A single glutamate stands out on this face of interleukin-3 from Microchiroptera (bats), an acidic side chain on a surface made largely of prolines, methionines and an isoleucine. Interleukin-3 is a cytokine that stimulates blood-cell production.

Target, interleukin-3: MSSLPVLHVLLLLLALHAPRAQGQPLRTQSTENYDNIIEEIMGILNESTVPPEQHTMDPNEIPVLMEGNLWLNLDAFLNATNNFKEKGMKIKANLEKFKQLLPTPTSEEKTIDINGWHDFQKKLTMYLARLKQSGWF

That glutamate is Glu67. Around it lie Ile62, Pro63, Val64 and Met66, with Pro59 and Asn60 to one side and Thr125, Met126, Ala129, Arg130 and Gln133 on another helical stretch. A binder therefore meets a mostly greasy surface with a few polar and charged points.

The binder is a nanobody, a single antibody domain, numbered here straight along its chain rather than by an antibody scheme.

Starting binder: QVQLVESGGGLVQAGGSLRLSCTASGRTSEIRFTAWFRQAPGKEREFLATVNYRKDEQYYMDSVKGRFTISRDKGKNTVYLQMDSLKPEDTAVYYCTALISRSTNDTYWGQGTQVTVSS

Predicted starting complex, target first:
Amino acid sequence: MSSLPVLHVLLLLLALHAPRAQGQPLRTQSTENYDNIIEEIMGILNESTVPPEQHTMDPNEIPVLMEGNLWLNLDAFLNATNNFKEKGMKIKANLEKFKQLLPTPTSEEKTIDINGWHDFQKKLTMYLARLKQSGWF
Amino acid sequence: QVQLVESGGGLVQAGGSLRLSCTASGRTSEIRFTAWFRQAPGKEREFLATVNYRKDEQYYMDSVKGRFTISRDKGKNTVYLQMDSLKPEDTAVYYCTALISRSTNDTYWGQGTQVTVSS
Repeated sequence: MSSLPVLHVLLLLLALHAPRAQGQPLRTQSTENYDNIIEEIMGILNESTVPPEQHTMDPNEIPVLMEGNLWLNLDAFLNATNNFKEKGMKIKANLEKFKQLLPTPTSEEKTIDINGWHDFQKKLTMYLARLKQSGWF
Repeated sequence: QVQLVESGGGLVQAGGSLRLSCTASGRTSEIRFTAWFRQAPGKEREFLATVNYRKDEQYYMDSVKGRFTISRDKGKNTVYLQMDSLKPEDTAVYYCTALISRSTNDTYWGQGTQVTVSS
């Protein structure tokens, strides 16, 4: 129905996929091109050759990444960037631009755990795919 | 307590289509998510798409969004992966997995089905 994201602010339930937070006011919109920001992060994540991988990703992490609170998971990724030197600093600068876009959380929820660079790379890739599909930008 | 059986893999020319099936048996009422992964030779296992049973919502990685569709037959405990516009890069073993979300988060895997896309 409406293509513009509308939170329940107007009591519209159409927006189950709406980018607006539940009851949170819309942030002043940035002039950032968020798709380009994601591409930039992905470029940084893919700079290393694909390392030999543990052959399993834990499917139990799928719900946290795909259903968990976008702001809380973003914050967890931002905190994890502190462990990755120059790459972490570049990723952090780009990821922080999403904090002003996303609604702040109304409750505490489980967030992802991040164990090392390779784990960070895989999980952030999944998170960014979800963020692109979220409709917040 | 859940068994998954995959089918529908095979050889197909680039640009073609395949539909993979993942049929669950056993305690299927406890399944919360079903997901598709793939693994190409020499590469890590890659998450592709998932369907949430309770919310009936689907999520796709960018590499397959627009080409692949995950869907569910509500009555047959079967999840499908419709794969269109196939490319040689899609050549891999495709796996389904089911997540049971109870007091312990148990996961179950299918045996895998080979998809080969010729150029």

In the starting model, the binder's Arg32 formed a salt bridge with target Glu67, and its Asn52 hydrogen-bonded to the same residue. Binder Phe33, Phe47, Tyr59, Leu99 and Trp109 covered much of the greasy surface. Every structure and every binding outcome below was computed, not measured, and whether any of these designs really binds is unknown. Each variant was made from the working design, meaning the best one so far, and compared with it.

### Variant 1: T107A

The binder was altered by T107A, in CDR3. Thr107 had rested against the target's Pro59. The binder's predicted grip on the target was thereby kept about as it was, and Thr107 stayed in the working design.

Ala107 still met Pro59. The likely reason is that this small contact needed only a small side chain, and threonine's hydroxyl had no modelled partner here.

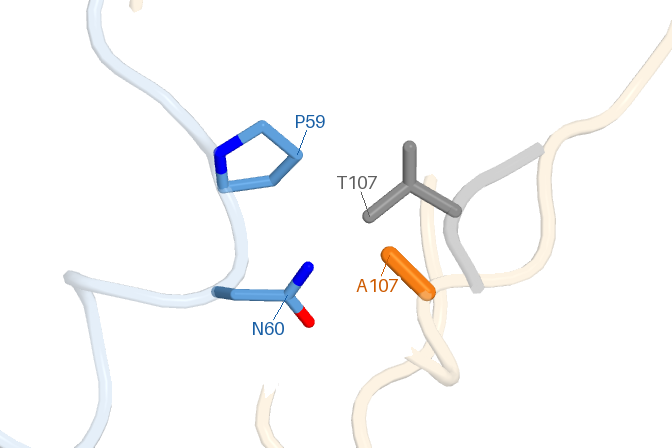
T107A in close-up, with the old side chain in gray, the new one in orange, and target residues Pro59 and Asn60 in blue. Throughout, dashed lines are the polar contacts of just the one model drawn; some don't hold up in repeat predictions, and the text doesn't count them.

### Variant 2: K55N

Here K55N, in CDR2, was examined. Lys55 had made only a slight contact with the target's Glu67, despite their opposite charges. Predicted binding was essentially unaffected by the mutation, and Lys55 was retained.

Asn55 had no lasting contact of its own, while binder Asn52 moved against Glu67 and Arg102 against Pro63. Presumably little was lost because the lysine had contributed little.

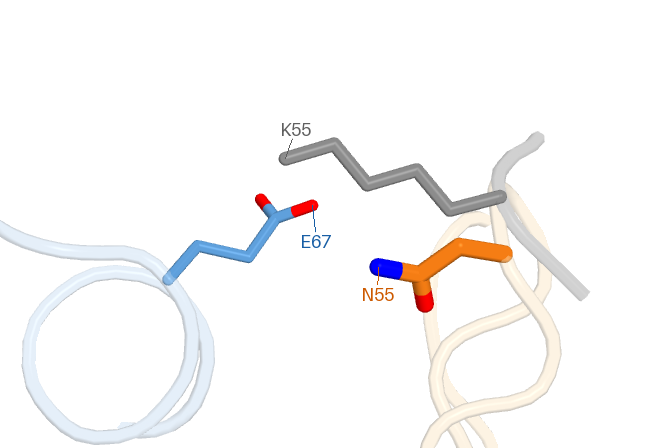
K55N in close-up, with target residue Glu67.

### Variant 3: E57L

E57L replaced an acidic CDR2 residue that had no steady contact with the target. E57L against the target: favorable, by prediction. The mutation was carried forward.

Leu57 now lay against target Met66 and Gln133. A greasy side chain probably suited the neighborhood of Met66 better than a charged one.

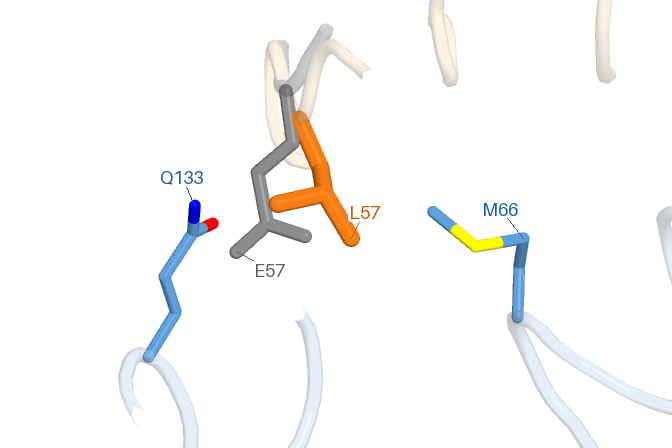
E57L in close-up, with the old binder laid onto the new pose and target residues Met66 and Gln133 shown.

### Variant 4: L99T

L99T changed a CDR3 leucine that had been pressed against the target's Pro59 and Pro63. Benchmarked against the working design, the L99T variant ranked higher for predicted binding, and Thr99 was carried forward.

Thr99 kept Pro63 but gave up its packing against Pro59, so its own contacts do not explain the gain. Elsewhere, binder Phe37 reached Met57, and Arg102 reached Pro63 and Glu67. The approach of Arg102 to an oppositely charged residue may have helped.

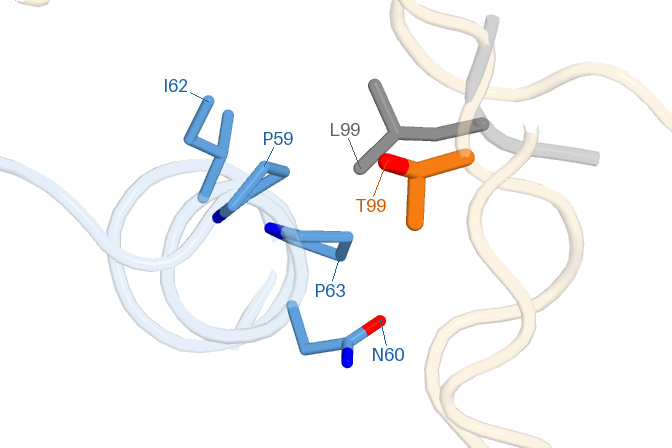
L99T in close-up, with target residues Pro59, Asn60, Ile62 and Pro63.

### Variant 5: N52T

N52T altered the CDR2 asparagine that hydrogen-bonded to the target's Glu67. In our computational screen, N52T was predicted to weaken binding, and Asn52 stayed.

Thr52 touched Met66 and Glu67 but no longer made the hydrogen bond, a plausible cost in this version of the binder. The newer contacts of Phe37 and Arg102 also disappeared.

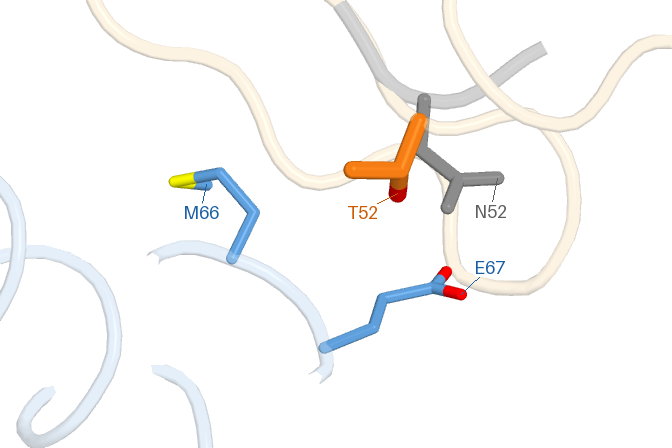
N52T in close-up, with target residues Met66 and Glu67.

### Variant 6: Y59S

The binder was altered by Y59S, in CDR2. Tyr59 had lain across target Thr125, Met126 and Ala129. The predicted grip on the target was thereby loosened by a large margin, and Tyr59 was kept.

Ser59 met only Met66 and Met126, and the contacts of Phe37 with Met57 and of Arg102 with Pro63 and Glu67 were lost as well. Serine was probably too small and too polar to replace the broad aromatic ring.

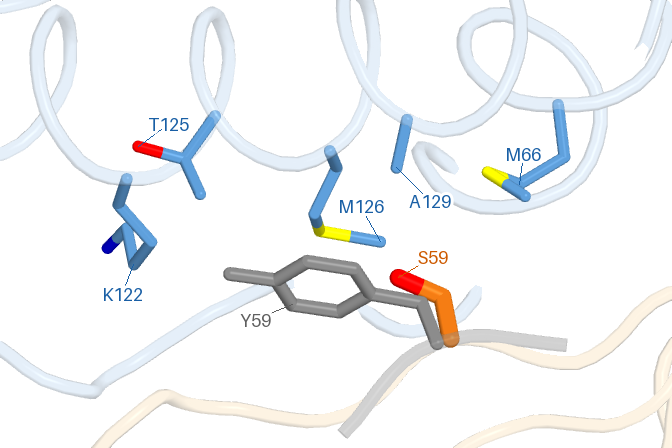
Y59S in close-up, with target residues Met66, Lys122, Thr125, Met126 and Ala129.

### Variant 7: L57K

Here L57K was examined, returning a charge to position 57, this time a positive one. Leu57 had been resting on target Met66 and Gln133. Predicted binding was greatly diminished by the mutation, and Leu57 remained.

The whole pose shifted. Lys57 kept only a faint contact with Gln133, and Phe47 lost its backbone hydrogen bonding with the target's His55. The likely problem was a charged side chain where a greasy one had met Met66.

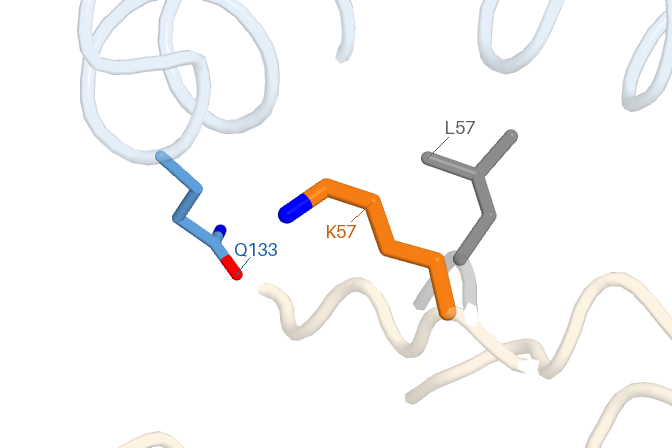
L57K in close-up, with the old binder laid onto the new pose and target residue Gln133 shown.

### Variant 8: F33V

F33V trimmed a CDR1 side chain that had touched target Ile62, Pro63, Met66 and Glu67. F33V against the target: favorable, by prediction. Val33 was carried forward.

Val33 kept Ile62 and Pro63 only. Asn52 lost its hydrogen bond to Glu67, and Arg102 left Pro63 and Glu67. In exchange, Arg32 pressed against Glu67, Phe37 against Ile62 and Thr50 against Met66. The smaller, still greasy valine may have let these neighbors settle closer.

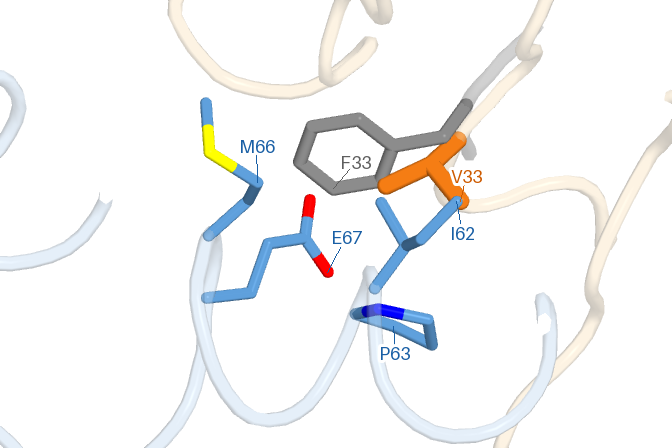
F33V in close-up, with target residues Ile62, Pro63, Met66 and Glu67.

### Variant 9: T50I

T50I enlarged a CDR2 threonine that had been in contact with the target's Ile62 and Met66. Benchmarked against the working design, the T50I variant ranked far lower for predicted binding, and Thr50 was retained.

The model gave no dependable placement for this variant, so there were no new contacts to read. Isoleucine is bulkier than threonine and lacks its hydroxyl; one possibility is that the extra bulk did not fit.

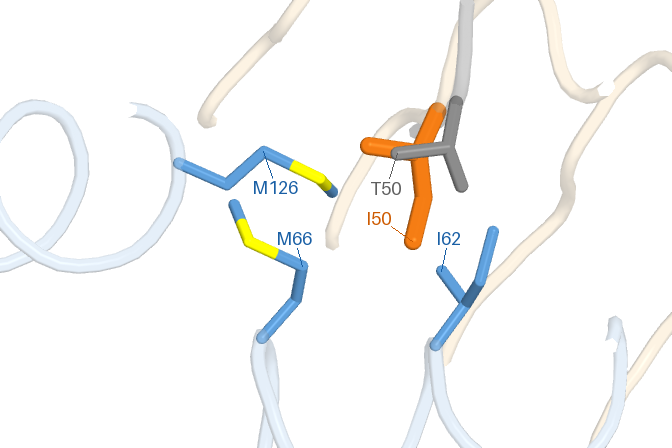
T50I in close-up, with target residues Ile62, Met66 and Met126.

### Variant 10: Y59S, T97G and D106N

Three mutations were made together: Y59S in CDR2, with T97G and D106N in CDR3. Tyr59 now touched target Met66, Thr125, Met126 and Ala129, while Thr97 and Asp106 only grazed Pro59 and Asn60 respectively. In our computational screen, the trio was predicted to weaken binding severely, and none of it was kept.

Again the model could not settle on a trustworthy arrangement. The result agrees with the earlier drop for Y59S alone, and loss of the aromatic ring is a reasonable suspect, but the shares of T97G and D106N cannot be separated.

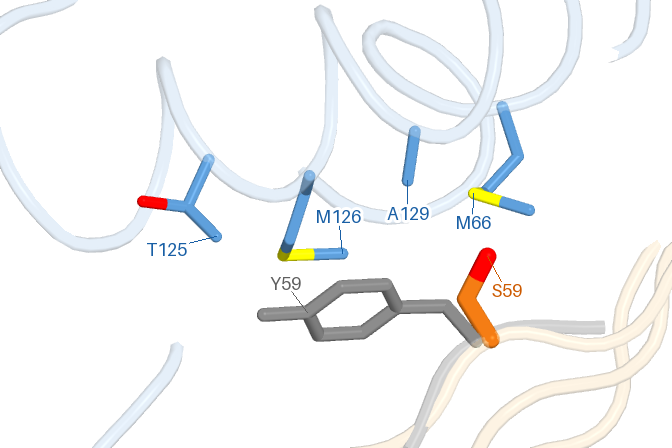
Y59S in close-up, with the variant laid onto the earlier design's pose and target residues Met66, Thr125, Met126 and Ala129 shown.

### Variant 11: L57I

The binder was altered by L57I, exchanging one greasy side chain for another of the same size. Leu57 was now in contact with the target's Gln133. The predicted grip was thereby kept about as it was, and Leu57 stayed.

Ile57 reached Met66, Arg130 and Gln133, and the backbone of Gln58 gained a hydrogen bond to Gln133, while Met61 lost its contact with Lys122. The similar size and greasiness of the two side chains probably account for the near tie.

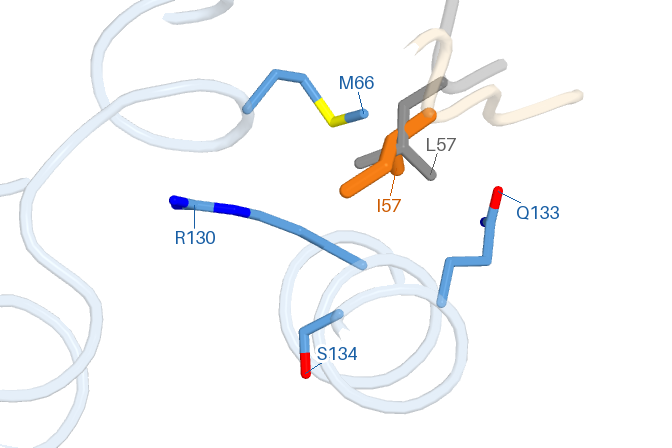
L57I in close-up, with target residues Met66, Arg130, Gln133 and Ser134.

### Variant 12: A35W, Y59I and T107Y

Here A35W in CDR1, Y59I in CDR2 and T107Y in CDR3 were examined together. Ala35 had brushed the target's Ile62, Tyr59 had covered Met66, Thr125, Met126 and Ala129, and Thr107 had met Pro59 and hydrogen-bonded to Asn60. Predicted binding was greatly diminished by the combination, and all three old residues stayed.

The pose shifted. Trp35 spread over Ile62, Pro63 and Met66, while Val33 lost Ile62 and Pro63 and Arg32 lost Glu67. Ile59 touched just Met66 and Arg130, and Tyr107 kept Pro59 without the hydrogen bond. The much larger tryptophan may have displaced its neighbors, though no single mutation can be blamed.

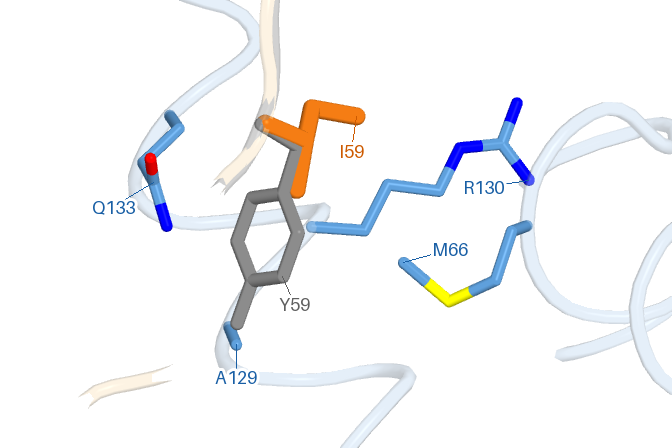
Y59I in close-up, with the old binder laid onto the new pose and target residues Met66, Ala129, Arg130 and Gln133 shown.

### Variant 13: Y59L, T99V and T104N

This variant joined Y59L in CDR2 with T99V and T104N in CDR3. Tyr59 held the same four target residues as before, Thr99 hydrogen-bonded to the backbone of Pro59 and lay against Pro63, and Thr104 had no steady contact. The trio against the target: unfavorable, by prediction. The working design was unchanged.

Leu59 still met Met66, Met126 and Ala129, and added Arg130. Val99 touched Pro59 and Pro63, but its side chain cannot hydrogen-bond, which may be part of the cost. Asn104 remained without a steady contact.

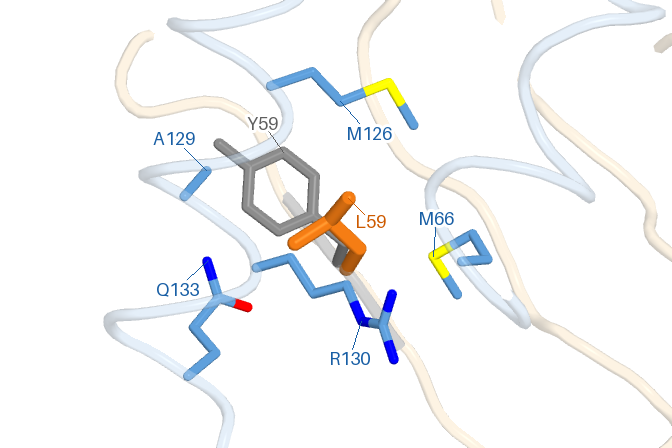
Y59L in close-up, with the old binder laid onto the new pose and target residues Met66, Met126, Ala129, Arg130 and Gln133 shown.

### Variant 14: N52T, Y53T and S103D

N52T returned, now with Y53T in CDR2 and S103D in CDR3. Asn52 had hydrogen-bonded to the backbone of the target's Met66 and rested on Glu67, Tyr53 had grazed Glu67, and Ser103 had no steady contact. Benchmarked against the working design, this variant ranked higher for predicted binding, and all three mutations were carried forward.

Thr52 kept Glu67, Thr53 still grazed it, and Asp103 came lightly near Lys110. That last pairing brings opposite charges together and may have helped, but the contacts do not clearly explain the gain. N52T alone had ranked lower before F33V was in place, so its share here is unknown.

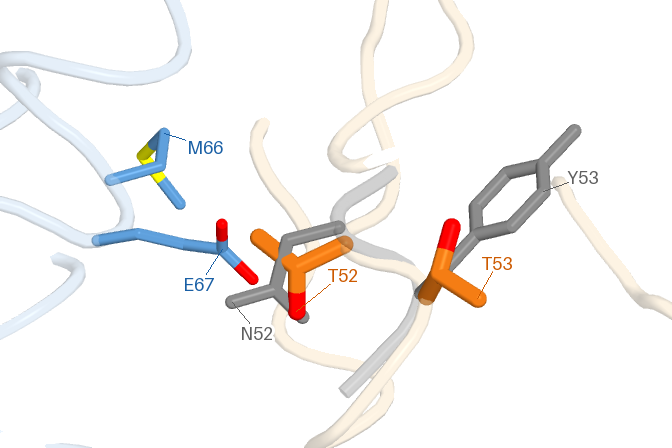
N52T and Y53T in close-up, with target residues Met66 and Glu67.

### Variant 15: N105T

N105T changed a CDR3 residue lying against the target's Asn60. In our computational screen, N105T was predicted to leave binding about unchanged, and Asn105 was kept.

Thr105 made the same contact with Asn60. Both side chains are small and polar, which probably explains the tie.

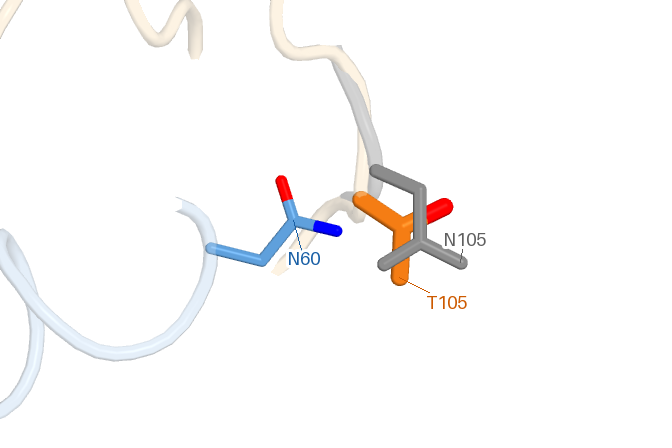
N105T in close-up, with target residue Asn60.

### The final design

The overall best was the working design from variant 14, carrying F33V, N52T, Y53T, E57L, L99T and S103D. It ranked far better than the starting binder in predicted binding, and its modelled interface was confident.

Final binder: QVQLVESGGGLVQAGGSLRLSCTASGRTSEIRVTAWFRQAPGKEREFLATVTTRKDLQYYMDSVKGRFTISRDKGKNTVYLQMDSLKPEDTAVYYCTATISRDTNDTYWGQGTQVTVSS

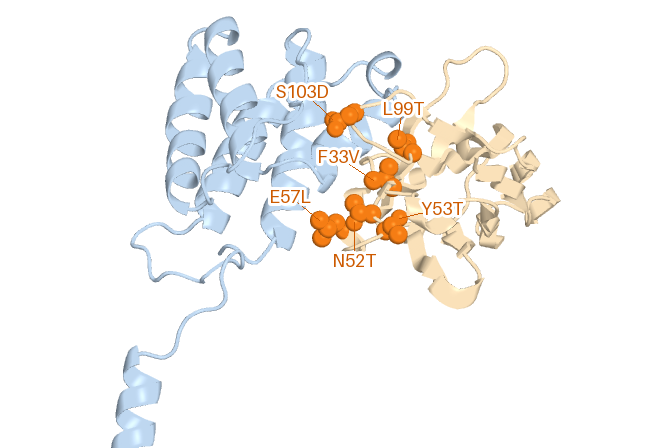
The whole final complex, with the target in pale blue, the binder in pale orange, and the side chains that differ from the start as orange spheres.

### What this target wants from a binder

The predictions favored a broad aromatic at binder position 59, where tyrosine covered target Met66, Thr125, Met126 and Ala129. Serine there ranked far lower on its own; isoleucine and leucine appeared only in combinations that also ranked lower. Position 57 favored a greasy side chain near Met66 and Gln133. Leucine and isoleucine were nearly equal, glutamate was weaker, and lysine was much weaker.

Against Ile62 and Pro63, the predictions favored a compact greasy residue at position 33, valine over phenylalanine. Position 50 favored threonine over the bulkier isoleucine. At position 99, threonine ranked above leucine, and in the final model it hydrogen-bonded to the backbone of Pro59; valine was seen only in a lower-ranked trio.

Glu67 calls for a positive partner. Arg32 filled that role in the final model, although it was never varied. Position 52 remains unsettled, since threonine ranked lower alone but belonged to a later combination that ranked higher. Positions 55, 105 and 107 tolerated the single changes tried, though T107A was tested before Thr107 gained its modelled hydrogen bond to Asn60.

What the predictions advise against is a charge at position 57, loss of the ring at position 59, and added bulk at position 50. Tryptophan at position 35 also deserves caution, though it was tried only alongside other mutations.